Designing a minibinder against HxlR, one step at a time

The binder covers a mixed surface on HxlR, a bacterial helix-turn-helix transcriptional activator. Helices in this patch present a phenylalanine, an arginine, a proline and a histidine, strands add valines and another arginine, and a loop supplies an alanine, a valine and a pair of prolines.

Target sequence: MSGKLPECGVARFLVLLEGPWATLVVRELLHGTLRFSQLREALPGISPHTLTSRLRRFEAFGIVTRAVYAEVPPRVEYTLTPVGERLRPVLEAMAVWASSVPQLAPASAI

Starting minibinder, 89 residues: MSLERQKQMLEALRAVLDRRIKAGAFGGDESAETDHYIGYMAVSDLIRAIEEGKTPDEVIDREFALIANFMRKVLGEDFEEIARRYMNQ

Predicted starting complex, target first:
């Protein structure tokens, strides 16, 4: 971890949540505890490497916890911490904003 | 098998998993790649449990057997080679 954090709060946010997958992983976990395989299914196109990398970073920053159950096959589950749950209004605001941009708005009935 | 020997075997399994993951030689088989990551996390978690010393030995023994069984499926002959080293006294 860098010994110096950016002065801008948005830049600090991006230390953790930049890139195409990070916020989407959080979005899925806001629905509750998910297995590693369920996260992959919910996020088509994410590689196992990318998902692992993101979850490890989230665990290191304390926004998720990991639980491993020695089953066949092993069950690996991820849960948002209270700190992680506070990202809910942030993601909600992102979605609202995206809907206000015509080129990004979902197709809707006329 | 002692906790120390279990930990040594788990560390050996993790090293094989790490090499295979870094080599990326899954030929686009994302199921196999996923199993390697699942195995890596399960093995790493059990190593941590042994190191922390807060988990009863009988729980460690049970979890070790289940994880080893999975690793046999995932690693095939690489598992058997490691098992011969650590499970034979």
């Amino acid at each position: 971890m860098s010994g110096k954090l950016p002065e801008c709060g948005v830049a600090r946010f991006l230390v953790l949540l930049e890139g195409p997958w990070a916020t989407l992983v959080v979005r899925e976990l806001l629905h509750g505890t998910l297995r590693f395989s369920q996260l992959r299914e919910a996020l088509p196109g994410i590689s196992p490497h990318t998902l692992t990398s993101r979850l490890r970073r989230f665990e290191a920053f304390g926004i998720v916890t990991r639980a491993v159950y020695a089953e066949v096959p092993p069950r690996v589950e991820y849960t948002l911490t209270p700190v992680g749950e506070r990202l809910r209004p942030v993601l909600e605001a992102m979605a609202v904003w995206a809907s206000s941009v015509p080129q990004l708005a979902p197709a809707s009935a006329i | 098998m002692s906790l120390e020997r279990q930990k040594q075997m788990l560390e050996a399994l993790r090293a094989v998993l790490d090499r295979r993951i870094k080599a990326g030689a899954f030929g686009g088989d994302e199921s196999a790649e996923t199993d390697h990551y699942i195995g890596y996390m399960a093995v790493s978690d059990l190593i941590r449990a042994i190191e922390e010393g807060k988990t009863p030995d009988e729980v460690i023994d049970r979890e070790f057997a289940l994880i080893a069984n999975f690793m046999r499926k995932v690693l095939g002959e690489d598992f058997e080679e490691i098992a011969r080293r650590y499970m034979n006294q």

All the structures and binding outcomes here come from computation, and none from experiment.

In the starting design, binder helix 2 runs from Glu30, beside target Arg40, past target Phe36 and Pro74, to Asp45, beside target Val68. Binder helix 3 lies against the target loop from Ala70 to Pro74. Each step mutates the running best, initially the starting design, and is compared with it. All mutations are in the binder.

Step 1. What happens when Glu33→Arg reverses a charge on helix 2? Result: The variant ranks far worse. Glu33 rests against target Pro48, whereas the arginine variant has no reliably predicted position on the target. The longer, positive side chain may be a poor match for a region that also holds target Arg40.

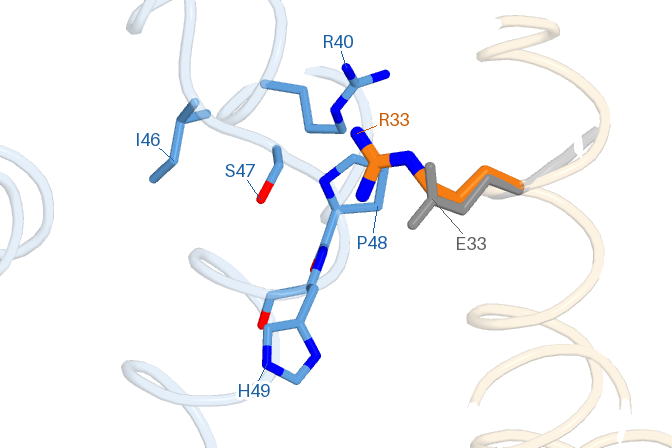
Glu33→Arg is overlaid on the earlier pose, with the old side chain in gray, the new one in orange, and target residues including Arg40, Pro48 and His49 in blue. Dashes in these pictures mark polar contacts in a single prediction; a bond that most other predictions lack is treated as absent in the text.

Step 2. How does an aromatic ring on helix 3, from Leu66→Tyr, fare? Result: It is predicted to be very damaging. Leu66 sits against Ala70 in the target loop, and with tyrosine the model cannot settle on a complex. A broad, rigid ring may fit this spot less easily than leucine does.

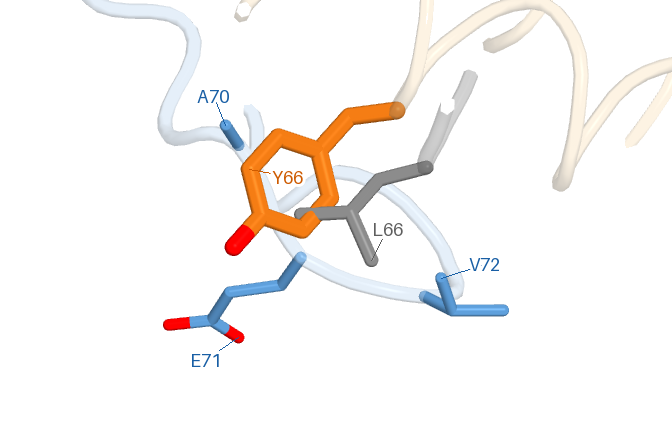
Leu66→Tyr is shown beside target Ala70, Glu71 and Val72.

Step 3. What comes of Met41→Leu/Leu66→Trp, which keeps both positions hydrophobic? Result: By the model, this variant is much less likely to bind. Met41 touches target Phe36 and Val76, and Leu66 touches target Ala70, but the placement of their replacements is uncertain. Branching at 41 or bulk at 66 could be responsible, and the pair does not separate the two.

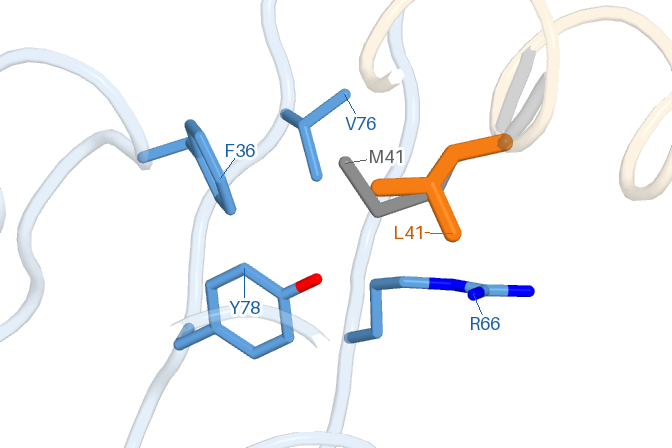
Met41→Leu is superimposed on the earlier pose near target Phe36, Arg66, Val76 and Tyr78.

Step 4. What if Ile38→Met/Leu66→Met trades branched side chains for flexible ones? Result: The pair is far inferior by the score. Ile38 lies against target Phe36 and Pro74, and Leu66 against target Ala70, while the variant gives no dependable binding geometry. Methionine has more freedom to lose on binding, which might matter at either position.

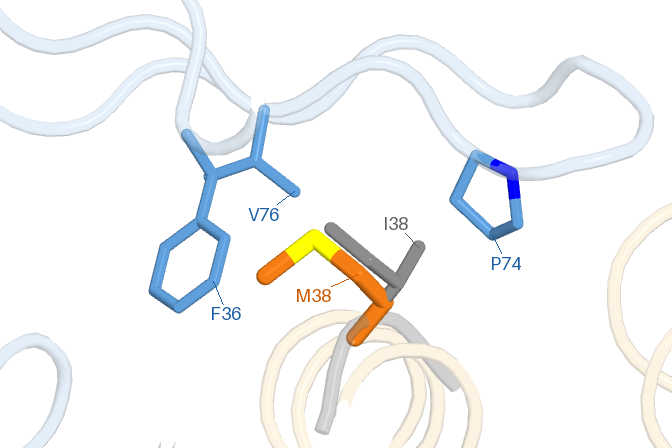
Ile38→Met appears with target Phe36, Pro74 and Val76.

Step 5. How does the middle of helix 2 respond to the acids of Ile38→Asp/Met41→Glu? Result: The design ranks worse. The original side chains cover target Phe36, Pro74 and Val76, and the model is unsure where the acidic version sits. Burying a carboxylate against nonpolar groups is usually costly, although neither mutation can be blamed separately here.

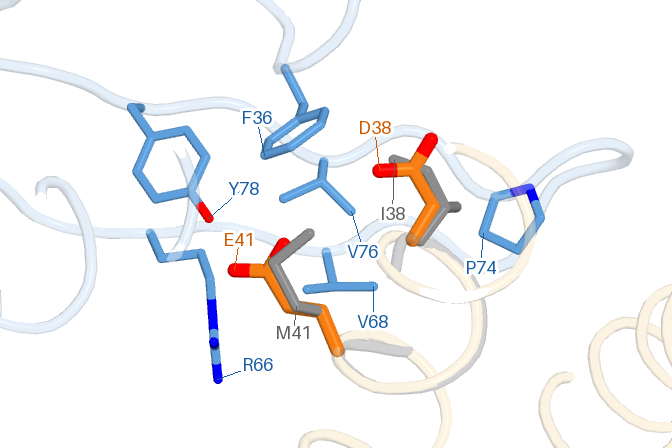
Ile38→Asp/Met41→Glu is laid over the earlier pose, with target residues including Phe36, Arg66, Pro74 and Val76.

Step 6. What does Glu33→Phe do by replacing a charge with a ring? Result: The mutation is predicted to be damaging. Aromatic rings often stack well on proline, yet the contact of Glu33 with target Pro48 gives way to an uncertain complex. Since arginine also loses here, the glutamate may contribute through its negative charge as well as its packing.

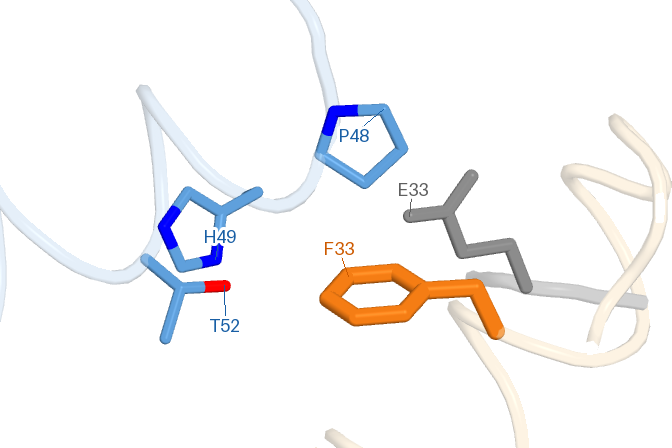
Glu33→Phe is drawn with target Pro48, His49 and Thr52.

Step 7. How does a positive charge from Ile38→Arg compare with the running best? Result: It ranks far worse. Isoleucine offers a compact hydrocarbon surface to target Phe36 and Pro74, and no trustworthy arrangement emerges with arginine. A long, charged side chain probably suits this nonpolar patch poorly.

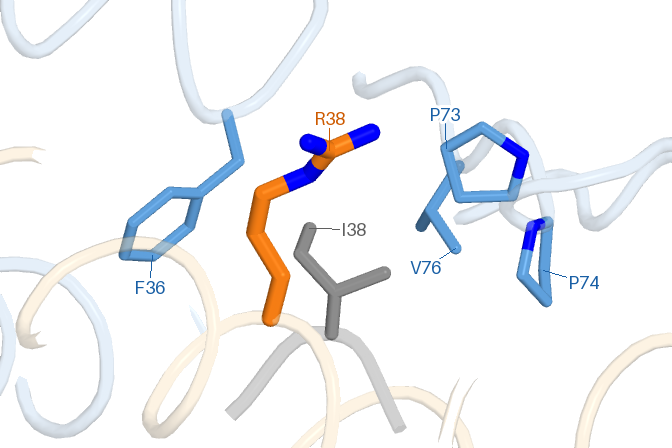
Ile38→Arg is shown near target Phe36, Pro73, Pro74 and Val76.

Step 8. What follows from the shorter, polar side chain of Met41→Asn? Result: Binding becomes much less likely, by the model. Methionine reaches target Phe36 and Val76, while the asparagine variant cannot be placed with confidence. Asparagine may be too short either to keep that packing or to find other partners.

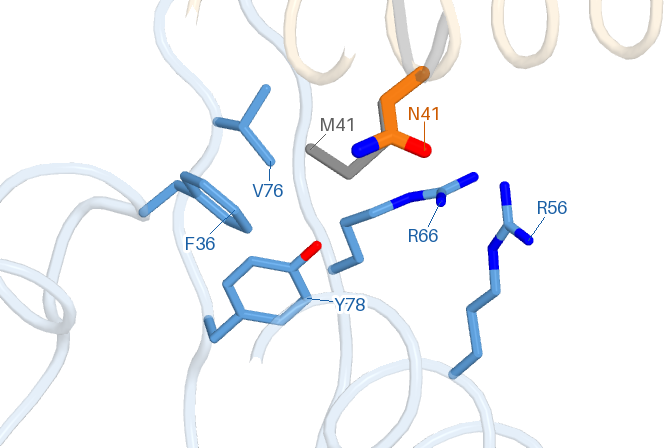
Met41→Asn is overlaid on the earlier pose, with target residues including Phe36, Arg66 and Val76.

Step 9. Where does Ile38→Glu/Tyr40→Phe rank, adding an acid and removing a hydroxyl? Result: It is far inferior by the score. Ile38 meets target Phe36 and Pro74, Tyr40 only grazes target Arg56, and the new contacts are unresolved. Step 7 makes charge at 38 the likelier cause, but Phe40 is not tested alone.

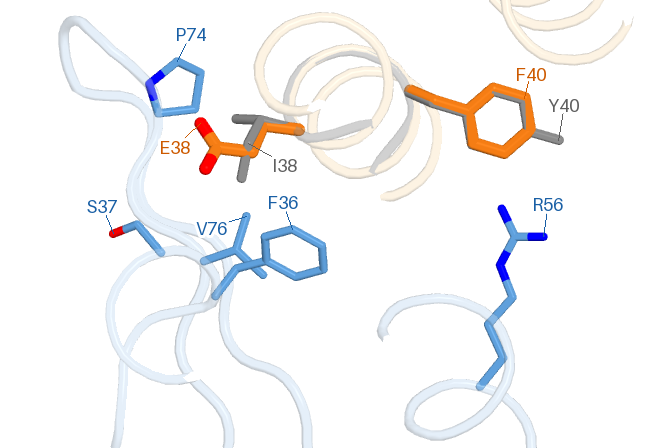
Ile38→Glu/Tyr40→Phe is set on the earlier pose near target Phe36, Arg56, Pro74 and Val76.

Step 10. What is the effect of Glu30→Ser, near the beginning of helix 2? Result: The change is predicted to be very damaging. Glu30 lies against target Arg40 and forms a salt bridge with it, and the serine variant lacks a convincing pose. A short, neutral side chain cannot make that ion pair, which plausibly explains the drop. The starting design is still the running best.

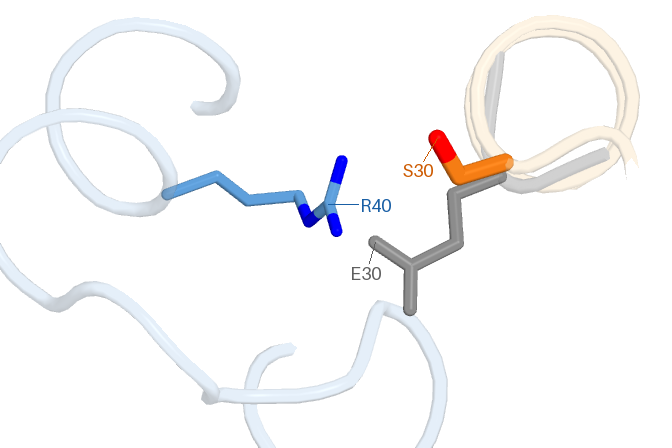
Glu30→Ser is superimposed on the earlier pose beside target Arg40.

Step 11. And what about Ser31→Asp, one position along? Result: This variant ranks far better and becomes the running best. Ser31 has no consistent partner on the target, whereas Asp31 forms a salt bridge with target Arg40. An arginine can engage more than one carboxylate, so the added acid probably strengthens the site that binder Glu30 already uses. Asp31 is carried forward.

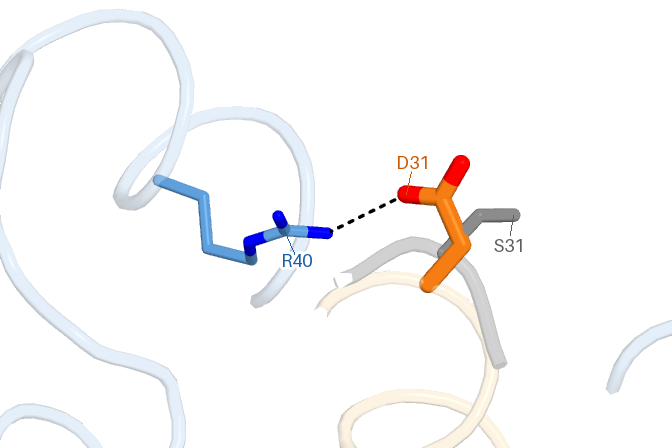
Ser31→Asp is shown with target Arg40.

Step 12. How does Ala42→Pro/Asp45→Lys fare farther down helix 2? Result: The model finds it much less likely to bind. Ala42 nestles against target Pro74 and Asp45 against target Val68, but the variant has no reliable placement. Proline tends to break a helix, and lysine adds positive charge near binder Arg48 and target Arg66, so either could contribute.

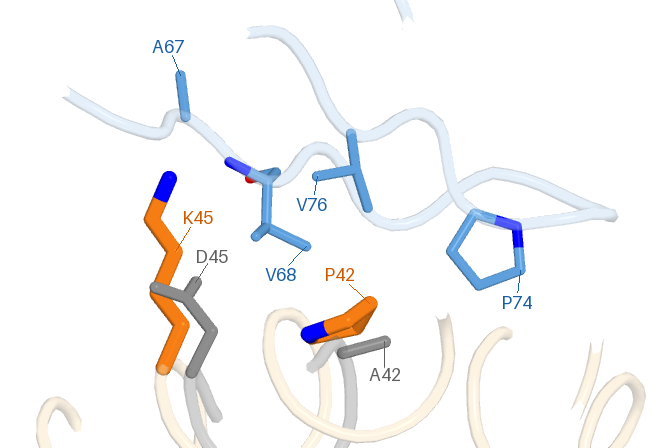
Ala42→Pro/Asp45→Lys is laid over the earlier pose with target Ala67, Val68, Pro74 and Val76.

Step 13. What happens when Ile38→Val/Leu66→Lys trims one side chain and charges another? Result: The pair is inferior by the score. In the running best, Ile38 touches target Phe36, Pro74 and Val76, of which valine keeps only Pro74. Lys66 retains the contacts of leucine with target Ala70 and Val72. The lost packing suggests that valine is too small, though a cost from the lysine cannot be excluded.

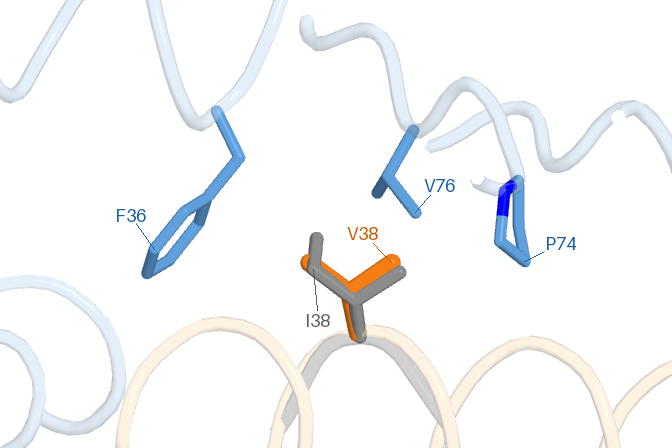
Ile38→Val appears beside target Phe36, Pro74 and Val76.

Step 14. What if Asp31→Gly removes the side chain altogether? Result: The design ranks far worse. Glycine makes no lasting target contact, so the salt bridge to target Arg40 disappears, and binder Ile38 also loses touch with target Phe36 and Val76. This suggests that the ion pair helps seat the hydrophobic part of the helix about two turns away.

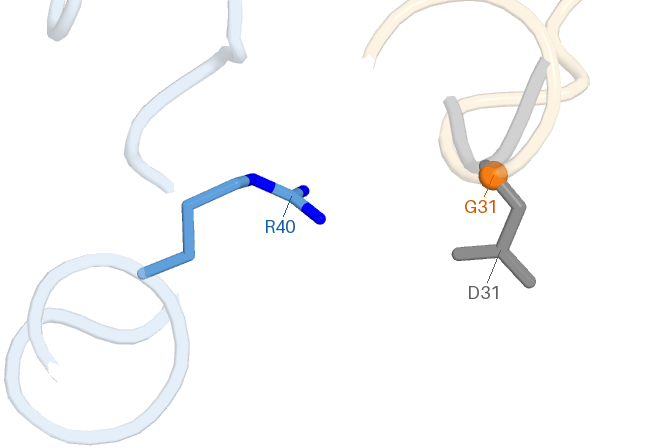
Asp31→Gly is drawn next to target Arg40.

Step 15. How does Met41→Glu behave as a single mutation? Result: It is predicted to be tolerated, ranking about level with the running best. Met41 now lies against target Arg66 and Val76. With glutamate the binder adopts a different pose, in which Glu41 forms a salt bridge with target Arg35 and both touches and hydrogen-bonds to target Ser37. These polar contacts may offset the lost packing, but the running best keeps Met41.

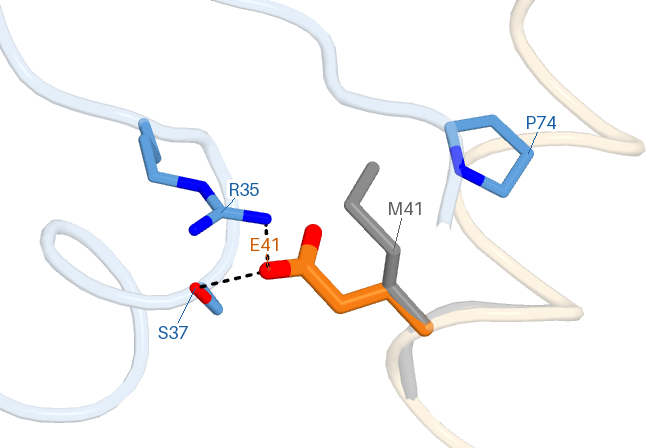
Met41→Glu is shown with target Arg35, Ser37 and Pro74, with the old binder overlaid on the new pose.

Step 16. What does Lys73→Val do at the edge of the interface on helix 3? Result: The variant is less likely to bind, by the model. Lys73 only brushes target Val72, and valine has no persistent target contact. Elsewhere, binder Met41 loses its contact with target Arg66. The local contacts explain little, so the effect may be indirect, perhaps through the weaker preference of valine for helices.

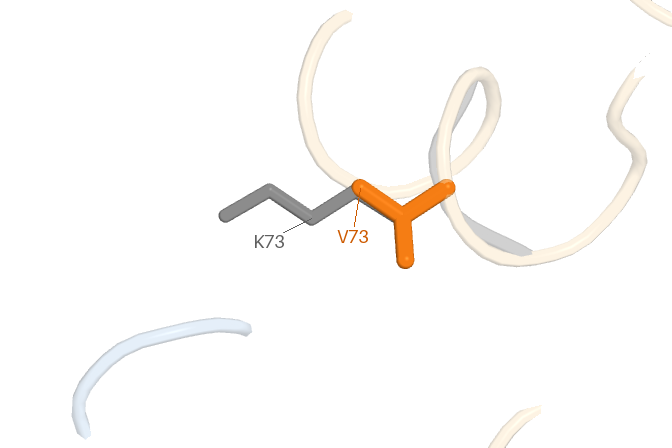
Lys73→Val is shown with the old binder overlaid on the new pose and no target residue near enough to draw.

Step 17. What comes of shortening an acid on helix 3 with Glu63→Asp? Result: The mutation is predicted to be advantageous, and Asp63 joins Asp31 in the running best. Both glutamate and aspartate rest against target Ala70 and carry the same charge, so the contacts do not account for the gain.

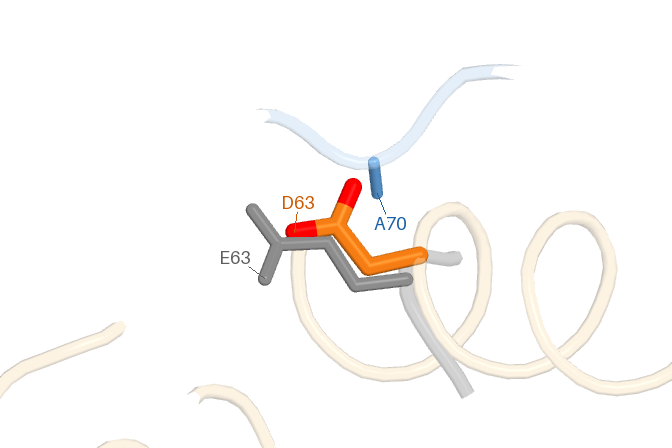
Glu63→Asp appears with target Ala70.

Step 18. How does Tyr37→Ile/Asn69→Ala fare, with a smaller side chain on each contacting helix? Result: It is superior by the score, and both mutations are kept. Tyr37 touches target Pro48, His49 and Thr52 and hydrogen-bonds to the histidine. Ile37 gives up His49, retains Pro48 and Thr52, and reaches target Phe36. Position 69 skims target Val72 before and after, while binder Phe70 gains a contact with that valine. Better nonpolar packing may outweigh the lost hydrogen bond, but the credit belongs to the pair.

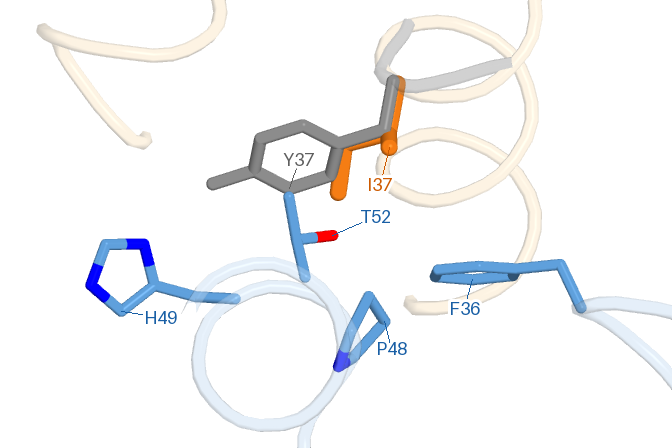
Tyr37→Ile is shown among target Phe36, Pro48, His49 and Thr52.

The best design overall carries Ser31→Asp/Tyr37→Ile/Glu63→Asp/Asn69→Ala. It ranks far better than the start, and its interface is predicted with confidence.

Final sequence: MSLERQKQMLEALRAVLDRRIKAGAFGGDEDAETDHIIGYMAVSDLIRAIEEGKTPDEVIDRDFALIAAFMRKVLGEDFEEIARRYMNQ

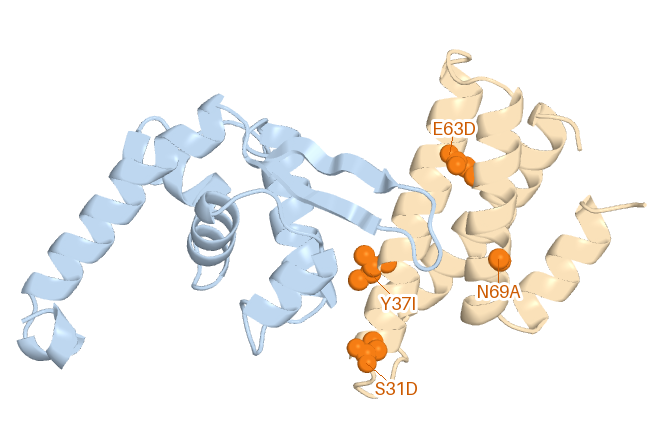
The whole final complex has the target in pale blue and the binder in pale orange, with side chains that differ from the start as orange spheres.

So what does HxlR want from a binder? The predictions most clearly favor acidic side chains around target Arg40. Binder Glu30 and Asp31 both form salt bridges with it, Thr34 adds a hydrogen bond, and replacing either acid with a small neutral residue is predicted to be very damaging. Nearby, binder Glu33 is preferred to arginine or phenylalanine against target Pro48.

Beside this charged site, the predictions favor closely fitted nonpolar side chains. Binder Ile37, Ile38, Met41 and Ala42 together cover target Phe36, Pro48, Pro74 and Val76. On helix 3, Leu66, Ile67 and Phe70 line the target loop from Ala70 to Pro74, and aspartate ranks above glutamate at binder position 63.

The predictions argue against charge at binder position 38, tyrosine at 66, asparagine at 41, valine at 73, and the combination of Pro42 with Lys45. Every variant that replaces Ile38 or Leu66 ranks lower, even with hydrophobic substitutes, though most carry another mutation too. Position 41 allows an alternative in the model, since glutamate is tolerated there in a different pose that gives it polar partners.